# Designing a minibinder for a Paenibacillus DUF3024 protein

The starting design is a helical, 91-residue minibinder set against a DUF3024 domain-containing protein from Paenibacillus.

Target: MDDFTKKRIQKIMDHYTENAVPEHVKSQMKISYKIRGNHVTLIEERQAFQSDKWVQLPVAQFRMDEKVWKVYWQDSKGKWYYIDDIDPNEDFETQLKIVDEGHNGMFWG

Starting binder: MSRSDRIMEAVGDLIRKRGVSPDDQERLFELLREEFPDASDEEFQDAILDVYRGMMSVKRAHGSDLTPAELAERMLPIIREKAERAERLRQ

Co-folded model of the target and the binder:
Amino acid sequence: MDDFTKKRIQKIMDHYTENAVPEHVKSQMKISYKIRGNHVTLIEERQAFQSDKWVQLPVAQFRMDEKVWKVYWQDSKGKWYYIDDIDPNEDFETQLKIVDEGHNGMFWG
Amino acid sequence: MSRSDRIMEAVGDLIRKRGVSPDDQERLFELLREEFPDASDEEFQDAILDVYRGMMSVKRAHGSDLTPAELAERMLPIIREKAERAERLRQ
């Protein structure tokens, strides 16, 4: 993805992840993201039990394909699947909102 | 339904039916140990964090200030759907 698009995604995701978790939870959970090529991966992180280490739990992945964003979900074995009842959309924030709201319990549940 | 799902459901019920504050992890651990004497404190922490995640998702979807009991009540279908989705994928 081009530098202008990447910077816009970074601004959106910085704001989203900074505000995703209530203060009383932040010592044990946070939301982060990674950008690799045309993929934006939304990640839940949890502090490991009785440790200062954090475990990363991928939640969703947004893949840009010919100017549209497709939403993927990861199974228990780490494989990513395209979600066919979420239509591709050129607006990244629209796709982020669908994931944020849970999509009938597919995310965050 | 897995043990982790049953512990998550129990956490939700403690918040919804018994009014335990979701912030009061010490009290949640105490009551969970009574109900699940064979489960570990790590399993309880994982379940509590899963409940926090579910409550945050409910709050985001509704966009309003809900009480902890109301959040827990709406979260229970999410726990059930997750368990059913996992079962479908195994089949």
């Amino acid at each position: 993805m081009d530098d202008f698009t990447k910077k816009r995604i970074q601004k959106i995701m910085d704001h989203y992840t900074e505000n995703a978790v209530p203060e009383h939870v932040k010592s044990q959970m946070k939301i982060s993201y990674k950008i690799r090529g045309n993929h934006v991966t939304l990640i839940e992180e949890r502090q490991a039990f009785q440790s200062d280490k954090w475990v990363q739990l991928p939640v969703a992945q947004f893949r840009m394909d010919e100017k549209v964003w497709k939403v993927y979900w990861q199974d228990s074995k780490g494989k990513w699947y395209y979600i066919d009842d979420i239509d591709p959309n050129e607006d990244f924030e629209t796709q982020l909102k669908i994931v944020d709201e849970g999509h009938n319990g597919m995310f965050w549940g | 339904m897995s043990r982790s799902d049953r512990i998550m459901e129990a956490v939700g019920d403690l918040i919804r039916k018994r009014g335990v504050s979701p912030d009061d992890q010490e009290r949640l651990f105490e009551l969970l140990r009574e109900e699940f004497p064979d489960a570990s404190d790590e399993e309880f922490q994982d379940a509590i964090l899963d409940v926090y995640r579910g409550m945050m998702s409910v709050k985001r979807a509704h966009g309003s200030d809900l009480t902890p009991a109301e959040l827990a009540e709406r979260m229970l279908p999410i726990i059930r759907e997750k368990a059913e989705r996992a079962e479908r994928l195994r089949q």

The binder's third helix makes most of the contacts, running from target Phe49 past Met29 and Arg46 to Asp100 and Trp108. Its fourth helix rests against target Gly109. All structures and binding outcomes here are computed predictions, not measurements. Each step mutates the running best, initially this design.

## Step 1: Gln25Asn

Binder Gln25, in the second helix, hydrogen-bonds to target Gln28. After Gln25Asn, does the binder bind more or less avidly?

Result: Far less avidly, by prediction, and no reliable bound pose emerges. Asparagine keeps the amide but is one carbon shorter, so it may not reach its partner.

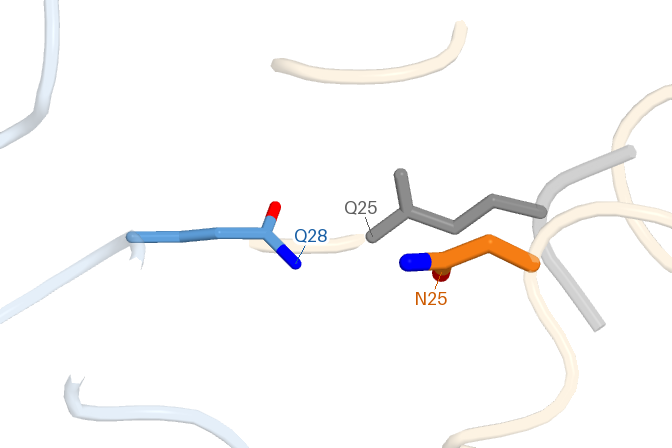
Gln25Asn beside target Gln28, with the old side chain gray, the new one orange and target residues blue. These views use one predicted model apiece and draw its polar contacts as dashes; the text goes by what most predictions agree on, which may be fewer bonds.

## Step 2: Ser57His

Binder Ser57, in the third helix, lies against target Trp108. Would Ser57His make the binder better?

Result: Probably not; predicted binding looks unchanged. Histidine touches target Asp100 and Glu101 and hydrogen-bonds to the Asp100 backbone, while binder Met56 loses target Met29. Gains and losses may cancel, and serine stays.

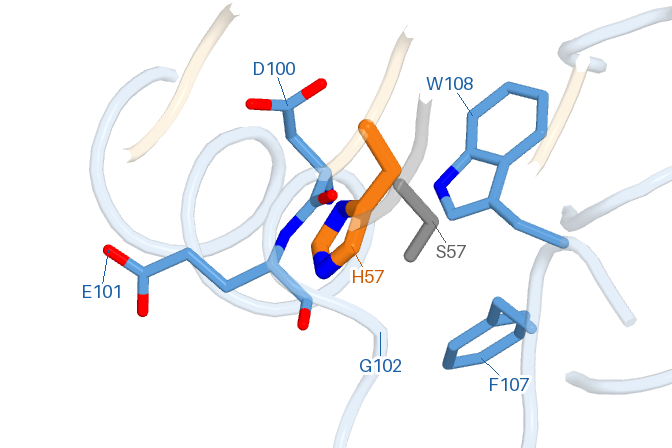
Ser57His near target Asp100, Glu101 and Trp108.

## Step 3: Leu49Pro

Binder Leu49, midway along the third helix, nestles against target Gln28, Met29 and Arg46. Is Leu49Pro something I'd regret ordering?

Result: Probably; predicted binding gets much worse, with no dependable pose. Proline likely both removes leucine's fit and disrupts the helix.

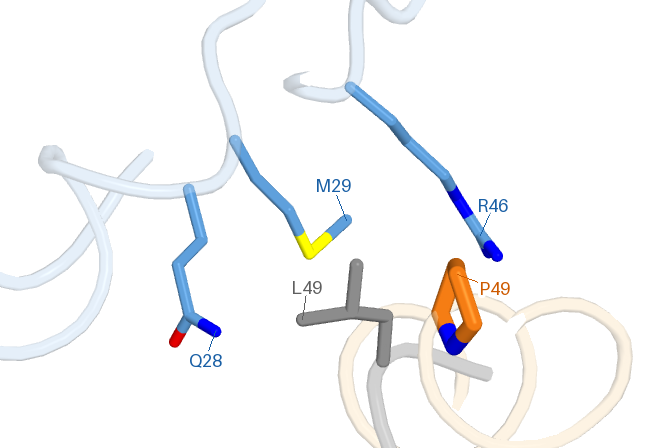
Leu49Pro laid onto the earlier pose, with target Gln28, Met29 and Arg46.

## Step 4: Gly54Leu

Binder Gly54, in the third helix, only grazes target Trp108. How does Gly54Leu change binding?

Result: It boosts predicted binding and is carried forward. Leucine merely brushes target Trp108 and Gly109, so contacts explain little. Replacing flexible glycine may steady the helix.

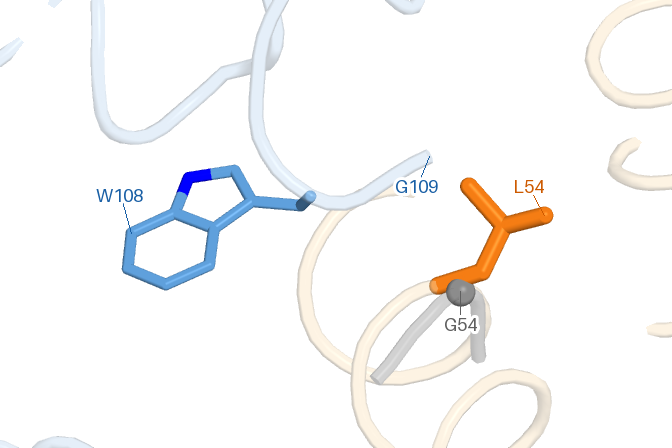
Gly54Leu near target Trp108 and Gly109.

## Step 5: Asp41Leu and Tyr52Gln

In the third helix, binder Asp41 touches target Phe49, and binder Tyr52 touches target Val25. Is the Asp41Leu, Tyr52Gln variant an improvement or a regression over the running best?

Result: A predicted improvement, and both mutations are kept. Leucine offers target Phe49 a nonpolar partner, while glutamine contacts target Pro22 as well as Val25. Binder Arg53 switches its salt bridge from target Glu44 to Asp100, and binder Asp46 pairs with target Arg46. Neither mutation can be credited alone.

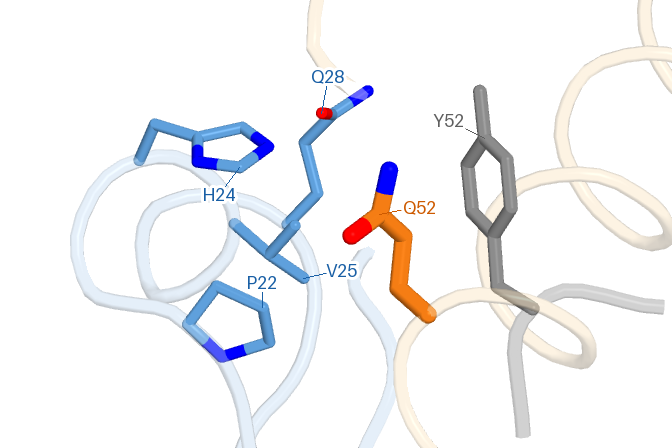
Tyr52Gln among target Pro22, His24, Val25 and Gln28.

## Step 6: Ser57Tyr and Arg85Tyr

Binder Ser57 now hydrogen-bonds to the backbone of target Asp100. Binder Arg85, in the fourth helix, lies on target Gly105 and Met106. After Ser57Tyr and Arg85Tyr, does the binder bind more or less avidly?

Result: Much less avidly, the prediction suggests. Binder Tyr57 meets target Asp100 and Trp108, and binder Tyr85 hydrogen-bonds to target Asp85 and His103. However, the pose shifts and binder Arg53 loses target Asp100. Either ring might be responsible.

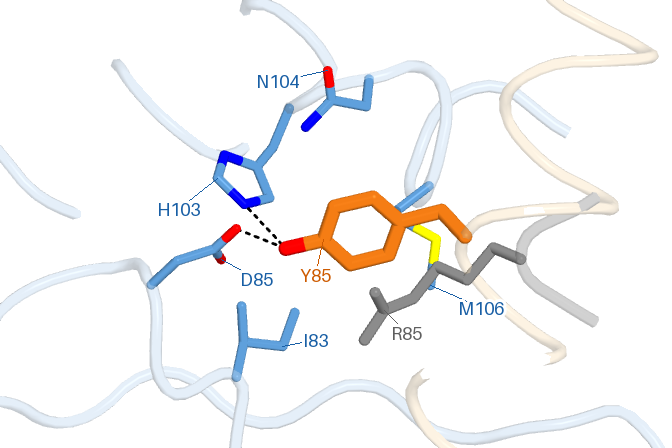
Arg85Tyr near target Asp85, His103, Asn104 and Met106, with the old binder laid onto the new pose.

## Step 7: Glu81Gln

Binder Glu81, in the fourth helix, skims target Asn104. Would Glu81Gln make the binder better?

Result: Probably not; predicted binding looks worse. Glutamine finds no lasting partner, and binder Met56 loses target Ala20 and Val21. The cause may be indirect, since the old contact was so light.

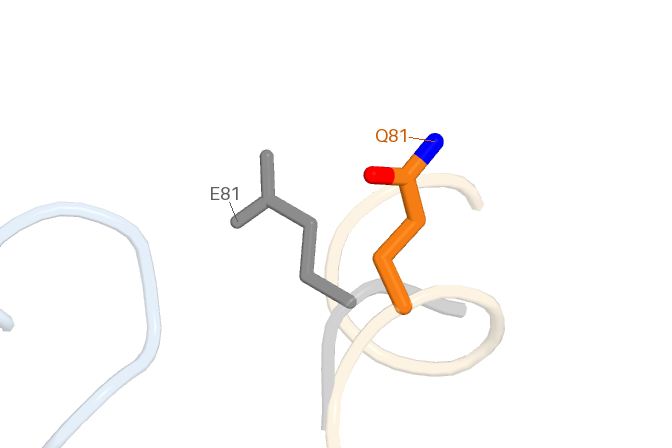
Glu81Gln with the old binder laid onto the new pose and no target residue near enough to draw.

## Step 8: Gln45Phe

Binder Gln45, in the third helix, rests on target Phe49. Is Gln45Phe something I'd regret ordering?

Result: Probably; predicted binding falls sharply. The new ring still touches target Phe49, but both salt bridges gained in step 5 disappear. Its bulk may unsettle the helix's seating.

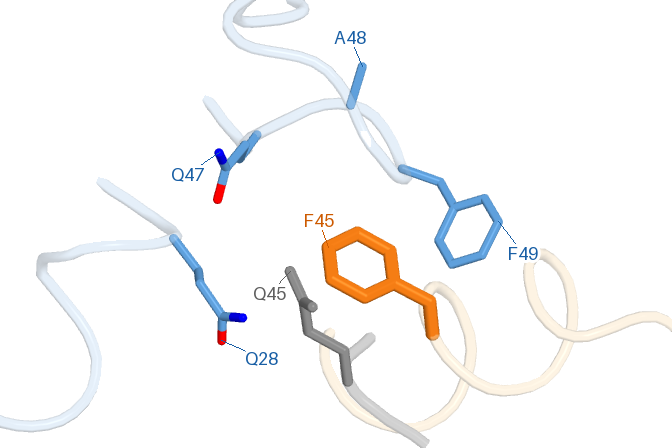
Gln45Phe near target Gln28, Gln47, Ala48 and Phe49.

## Step 9: Arg60Phe

Binder Arg60, late in the third helix, touches target Tyr16, hydrogen-bonds to the Asn19 backbone and forms a salt bridge with Asp100. How does Arg60Phe change binding?

Result: It erodes predicted binding. Phenylalanine contacts all three target residues plus Ala20, but that packing apparently cannot replace arginine's charge and hydrogen bond.

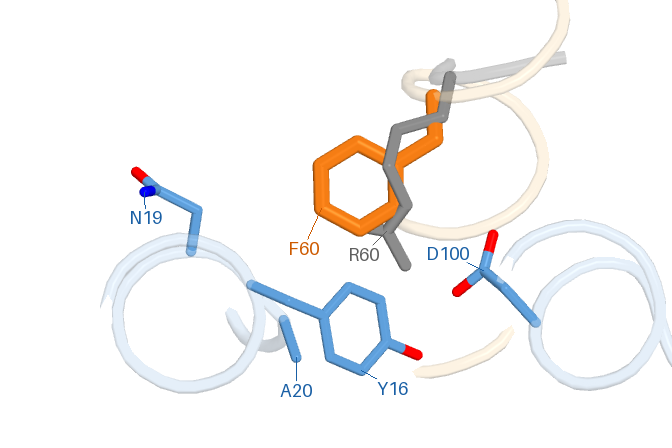
Arg60Phe among target Tyr16, Asn19, Ala20 and Asp100.

## Step 10: Arg85Lys

Binder Arg85 covers target Gly105 and Met106. Is the Arg85Lys variant an improvement or a regression over the running best?

Result: A predicted regression. Lysine touches target Asn104 instead. Since the charge is preserved, arginine's reach and flat tip may be what suit this loop.

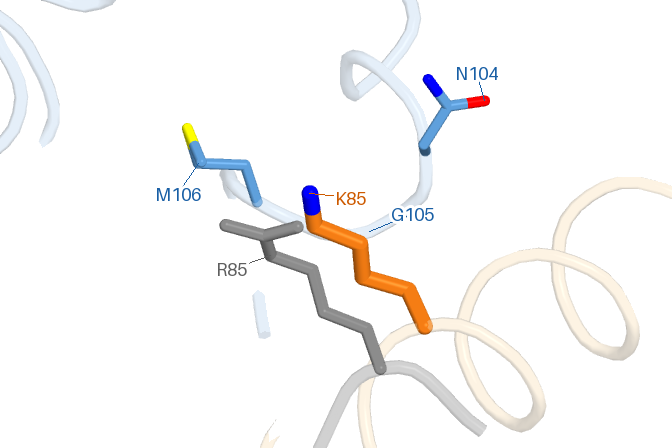
Arg85Lys beside target Asn104, Gly105 and Met106.

## Step 11: Gln52Thr and Arg85Ile

Binder Gln52 contacts target Pro22 and Val25, while binder Arg85 contacts target Gly105 and Met106. After Gln52Thr and Arg85Ile, does the binder bind more or less avidly?

Result: Far less avidly, as modelled. Threonine keeps both partners, isoleucine keeps only target Met106, and binder Arg53 swings from target Asp100 to Glu44. Both new residues branch near the backbone, which helices tend to disfavor, but their effects cannot be separated.

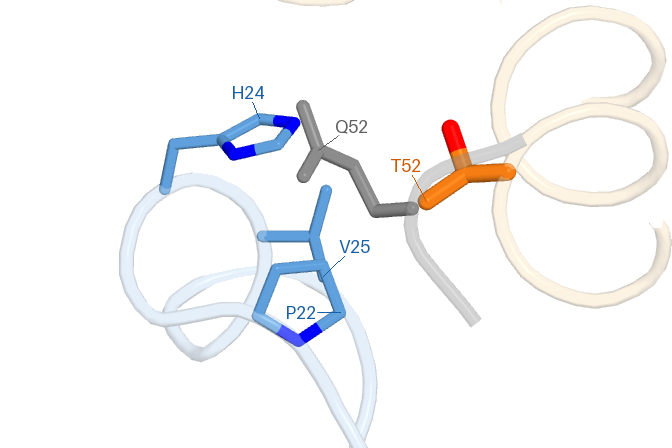
Gln52Thr beside target Pro22, His24 and Val25.

## Step 12: Lys82Arg

Binder Lys82, in the fourth helix, makes only glancing contact with target Gly105, Trp108 and Gly109. Would Lys82Arg make the binder better?

Result: Probably, yes; the predicted gain is large, and this becomes the running best. Arginine settles on both target glycines and hydrogen-bonds to the backbone of target Trp108. Its broad, hydrogen-donating tip plausibly suits the exposed backbone there.

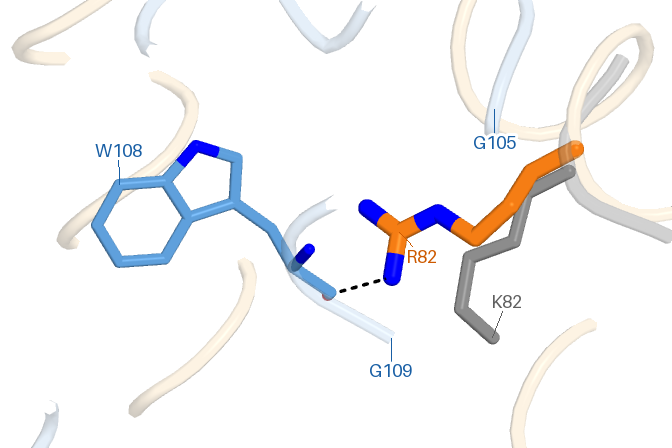
Lys82Arg with target Gly105, Trp108 and Gly109.

## Step 13: Arg90Gln

Binder Arg90, at the end of the fourth helix, has no persistent target contact. Is Arg90Gln something I'd regret ordering?

Result: Probably; predicted binding gets worse. Glutamine has no steady partner either. Some distant contacts rearrange, but they offer no clear explanation.

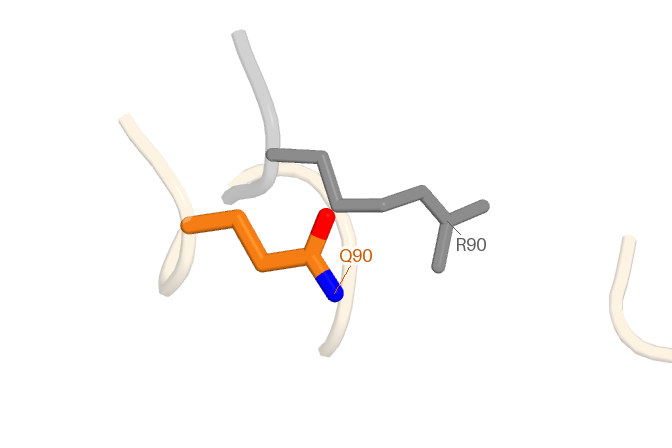
Arg90Gln with the old binder laid onto the new pose and no target residue within drawing range.

## Step 14: Ser57Pro

Binder Ser57 now hydrogen-bonds to both the backbone and side chain of target Asp100. What does Ser57Pro do to binding?

Result: It erodes predicted binding severely. Proline touches target Glu101 and Trp108, the pose moves, and binder Asp46 loses its salt bridge to target Arg46. Unlike serine or histidine, proline cannot donate a hydrogen bond, and it probably distorts the helix.

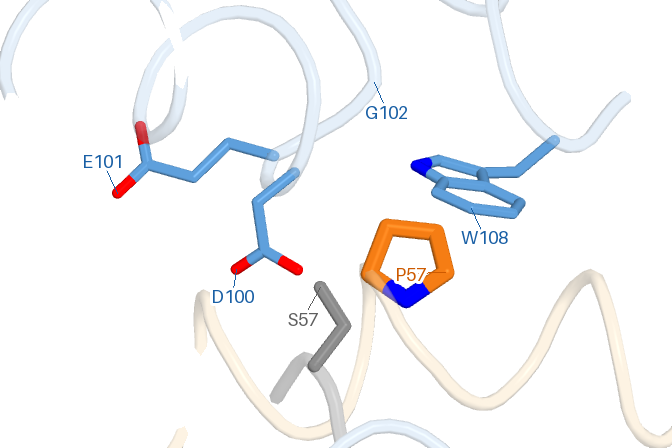
Ser57Pro near target Asp100, Glu101 and Trp108.

## Step 15: Glu81Ala and Arg82Lys

Binder Glu81 now rests on target Asn104, while binder Arg82 contacts target Gly105, Gly109 and the Trp108 backbone. Is the Glu81Ala, Arg82Lys variant an improvement or a regression over the running best?

Result: Neither; it is predicted to perform on par and is not adopted. Alanine keeps target Asn104, and lysine keeps both glycines without the hydrogen bond. Given step 12, helix-friendly alanine may offset the loss of arginine, though it is not tested alone.

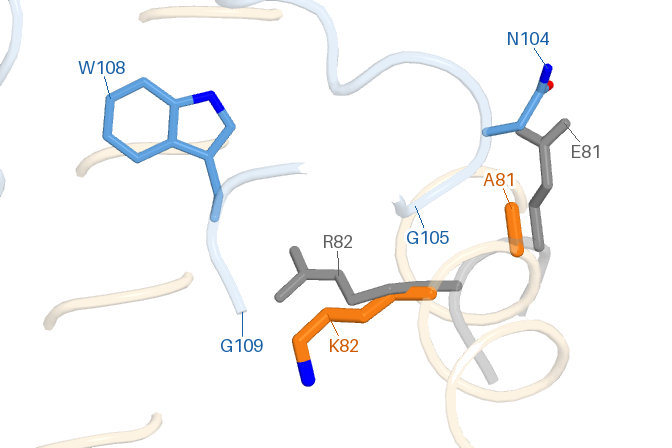
Glu81Ala and Arg82Lys with target Asn104, Gly105, Trp108 and Gly109.

## Step 16: Gln52Tyr and Glu81Ser

Binder Gln52 lies on target Pro22 and Val25, and binder Glu81 on target Asn104. After Gln52Tyr and Glu81Ser, does the binder bind more or less avidly?

Result: Much less avidly, by prediction. Tyrosine keeps only target Val25, serine has no stable contact, and the pose shifts. Binder Arg53 returns to target Glu44, as before step 5. That hints at a role for tyrosine, but serine may share the blame.

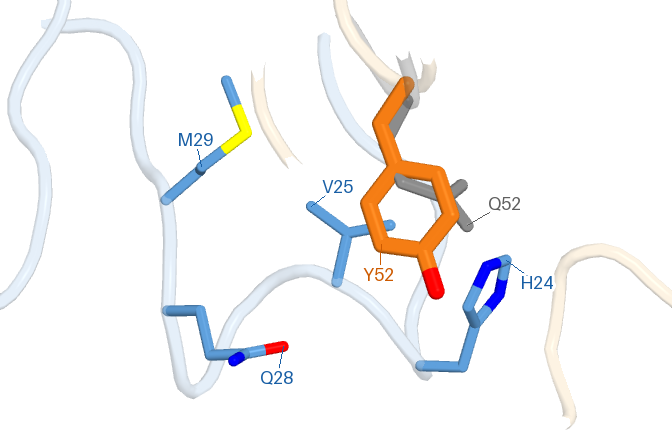
Gln52Tyr near target His24, Val25, Gln28 and Met29, with the old binder laid onto the new pose.

## Step 17: Leu49Ile

Binder Leu49 still sits against target Gln28, Met29 and Arg46. Would Leu49Ile make the binder better?

Result: Probably not; predicted binding looks far worse, and no trustworthy pose is found. Isoleucine is just as large and nonpolar, so this result, like proline's, suggests that leucine's shape or helical preference matters.

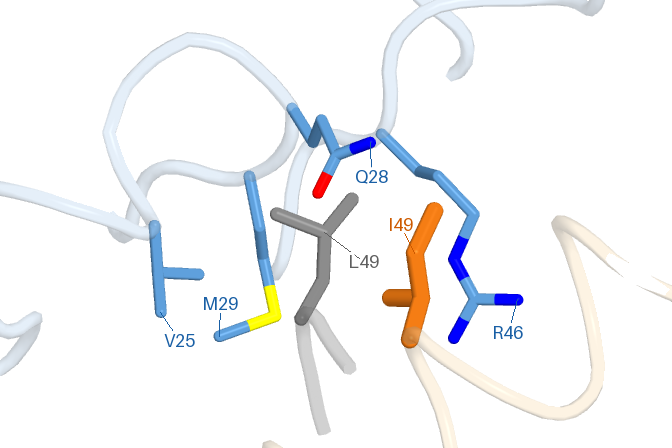
Leu49Ile among target Val25, Gln28, Met29 and Arg46.

## The best design

The overall best comes from step 12 and carries Asp41Leu, Tyr52Gln, Gly54Leu and Lys82Arg. It is predicted to bind far better than the start, with a confidently modelled interface.

Final binder: MSRSDRIMEAVGDLIRKRGVSPDDQERLFELLREEFPDASLEEFQDAILDVQRLMMSVKRAHGSDLTPAELAERMLPIIRERAERAERLRQ

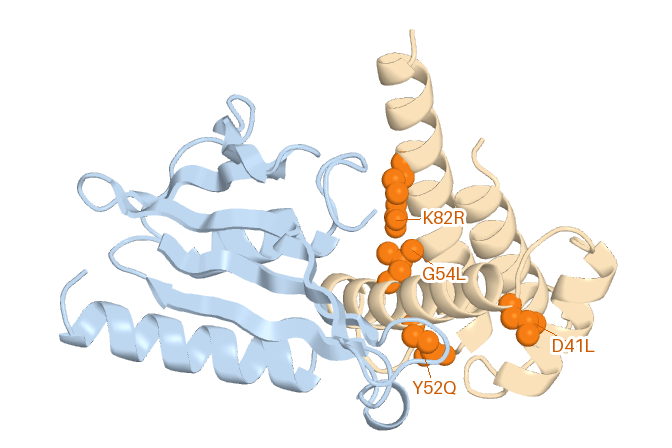
The whole final complex, with the target pale blue, the binder pale orange and the changed side chains as orange spheres.

## What this target wants

The predictions favor an intact third helix on the binder, with Leu49 against target Gln28, Met29 and Arg46, and Leu54 in place of glycine. They favor binder Leu41 and Gln52 as a pair, facing target Phe49 and Pro22/Val25 respectively, and glutamine at binder positions 25 and 45.

Around target Asp100, they favor binder Arg60 and a hydrogen-bond donor at 57, either serine or histidine. The best design also pairs binder Arg53 with target Asp100 and binder Asp46 with target Arg46, although neither binder residue is mutated here.

Along the target's C-terminal loop, they favor arginine at binder positions 82 and 85, though Lys82 does as well when accompanied by Ala81.

They disfavor proline in the third helix, phenylalanine at binder positions 45 and 60, and glutamine at 81 or 90. Even conservative swaps such as Gln25Asn, Leu49Ile and Arg85Lys weaken predicted binding, so similar chemistry is no guarantee of a similar fit.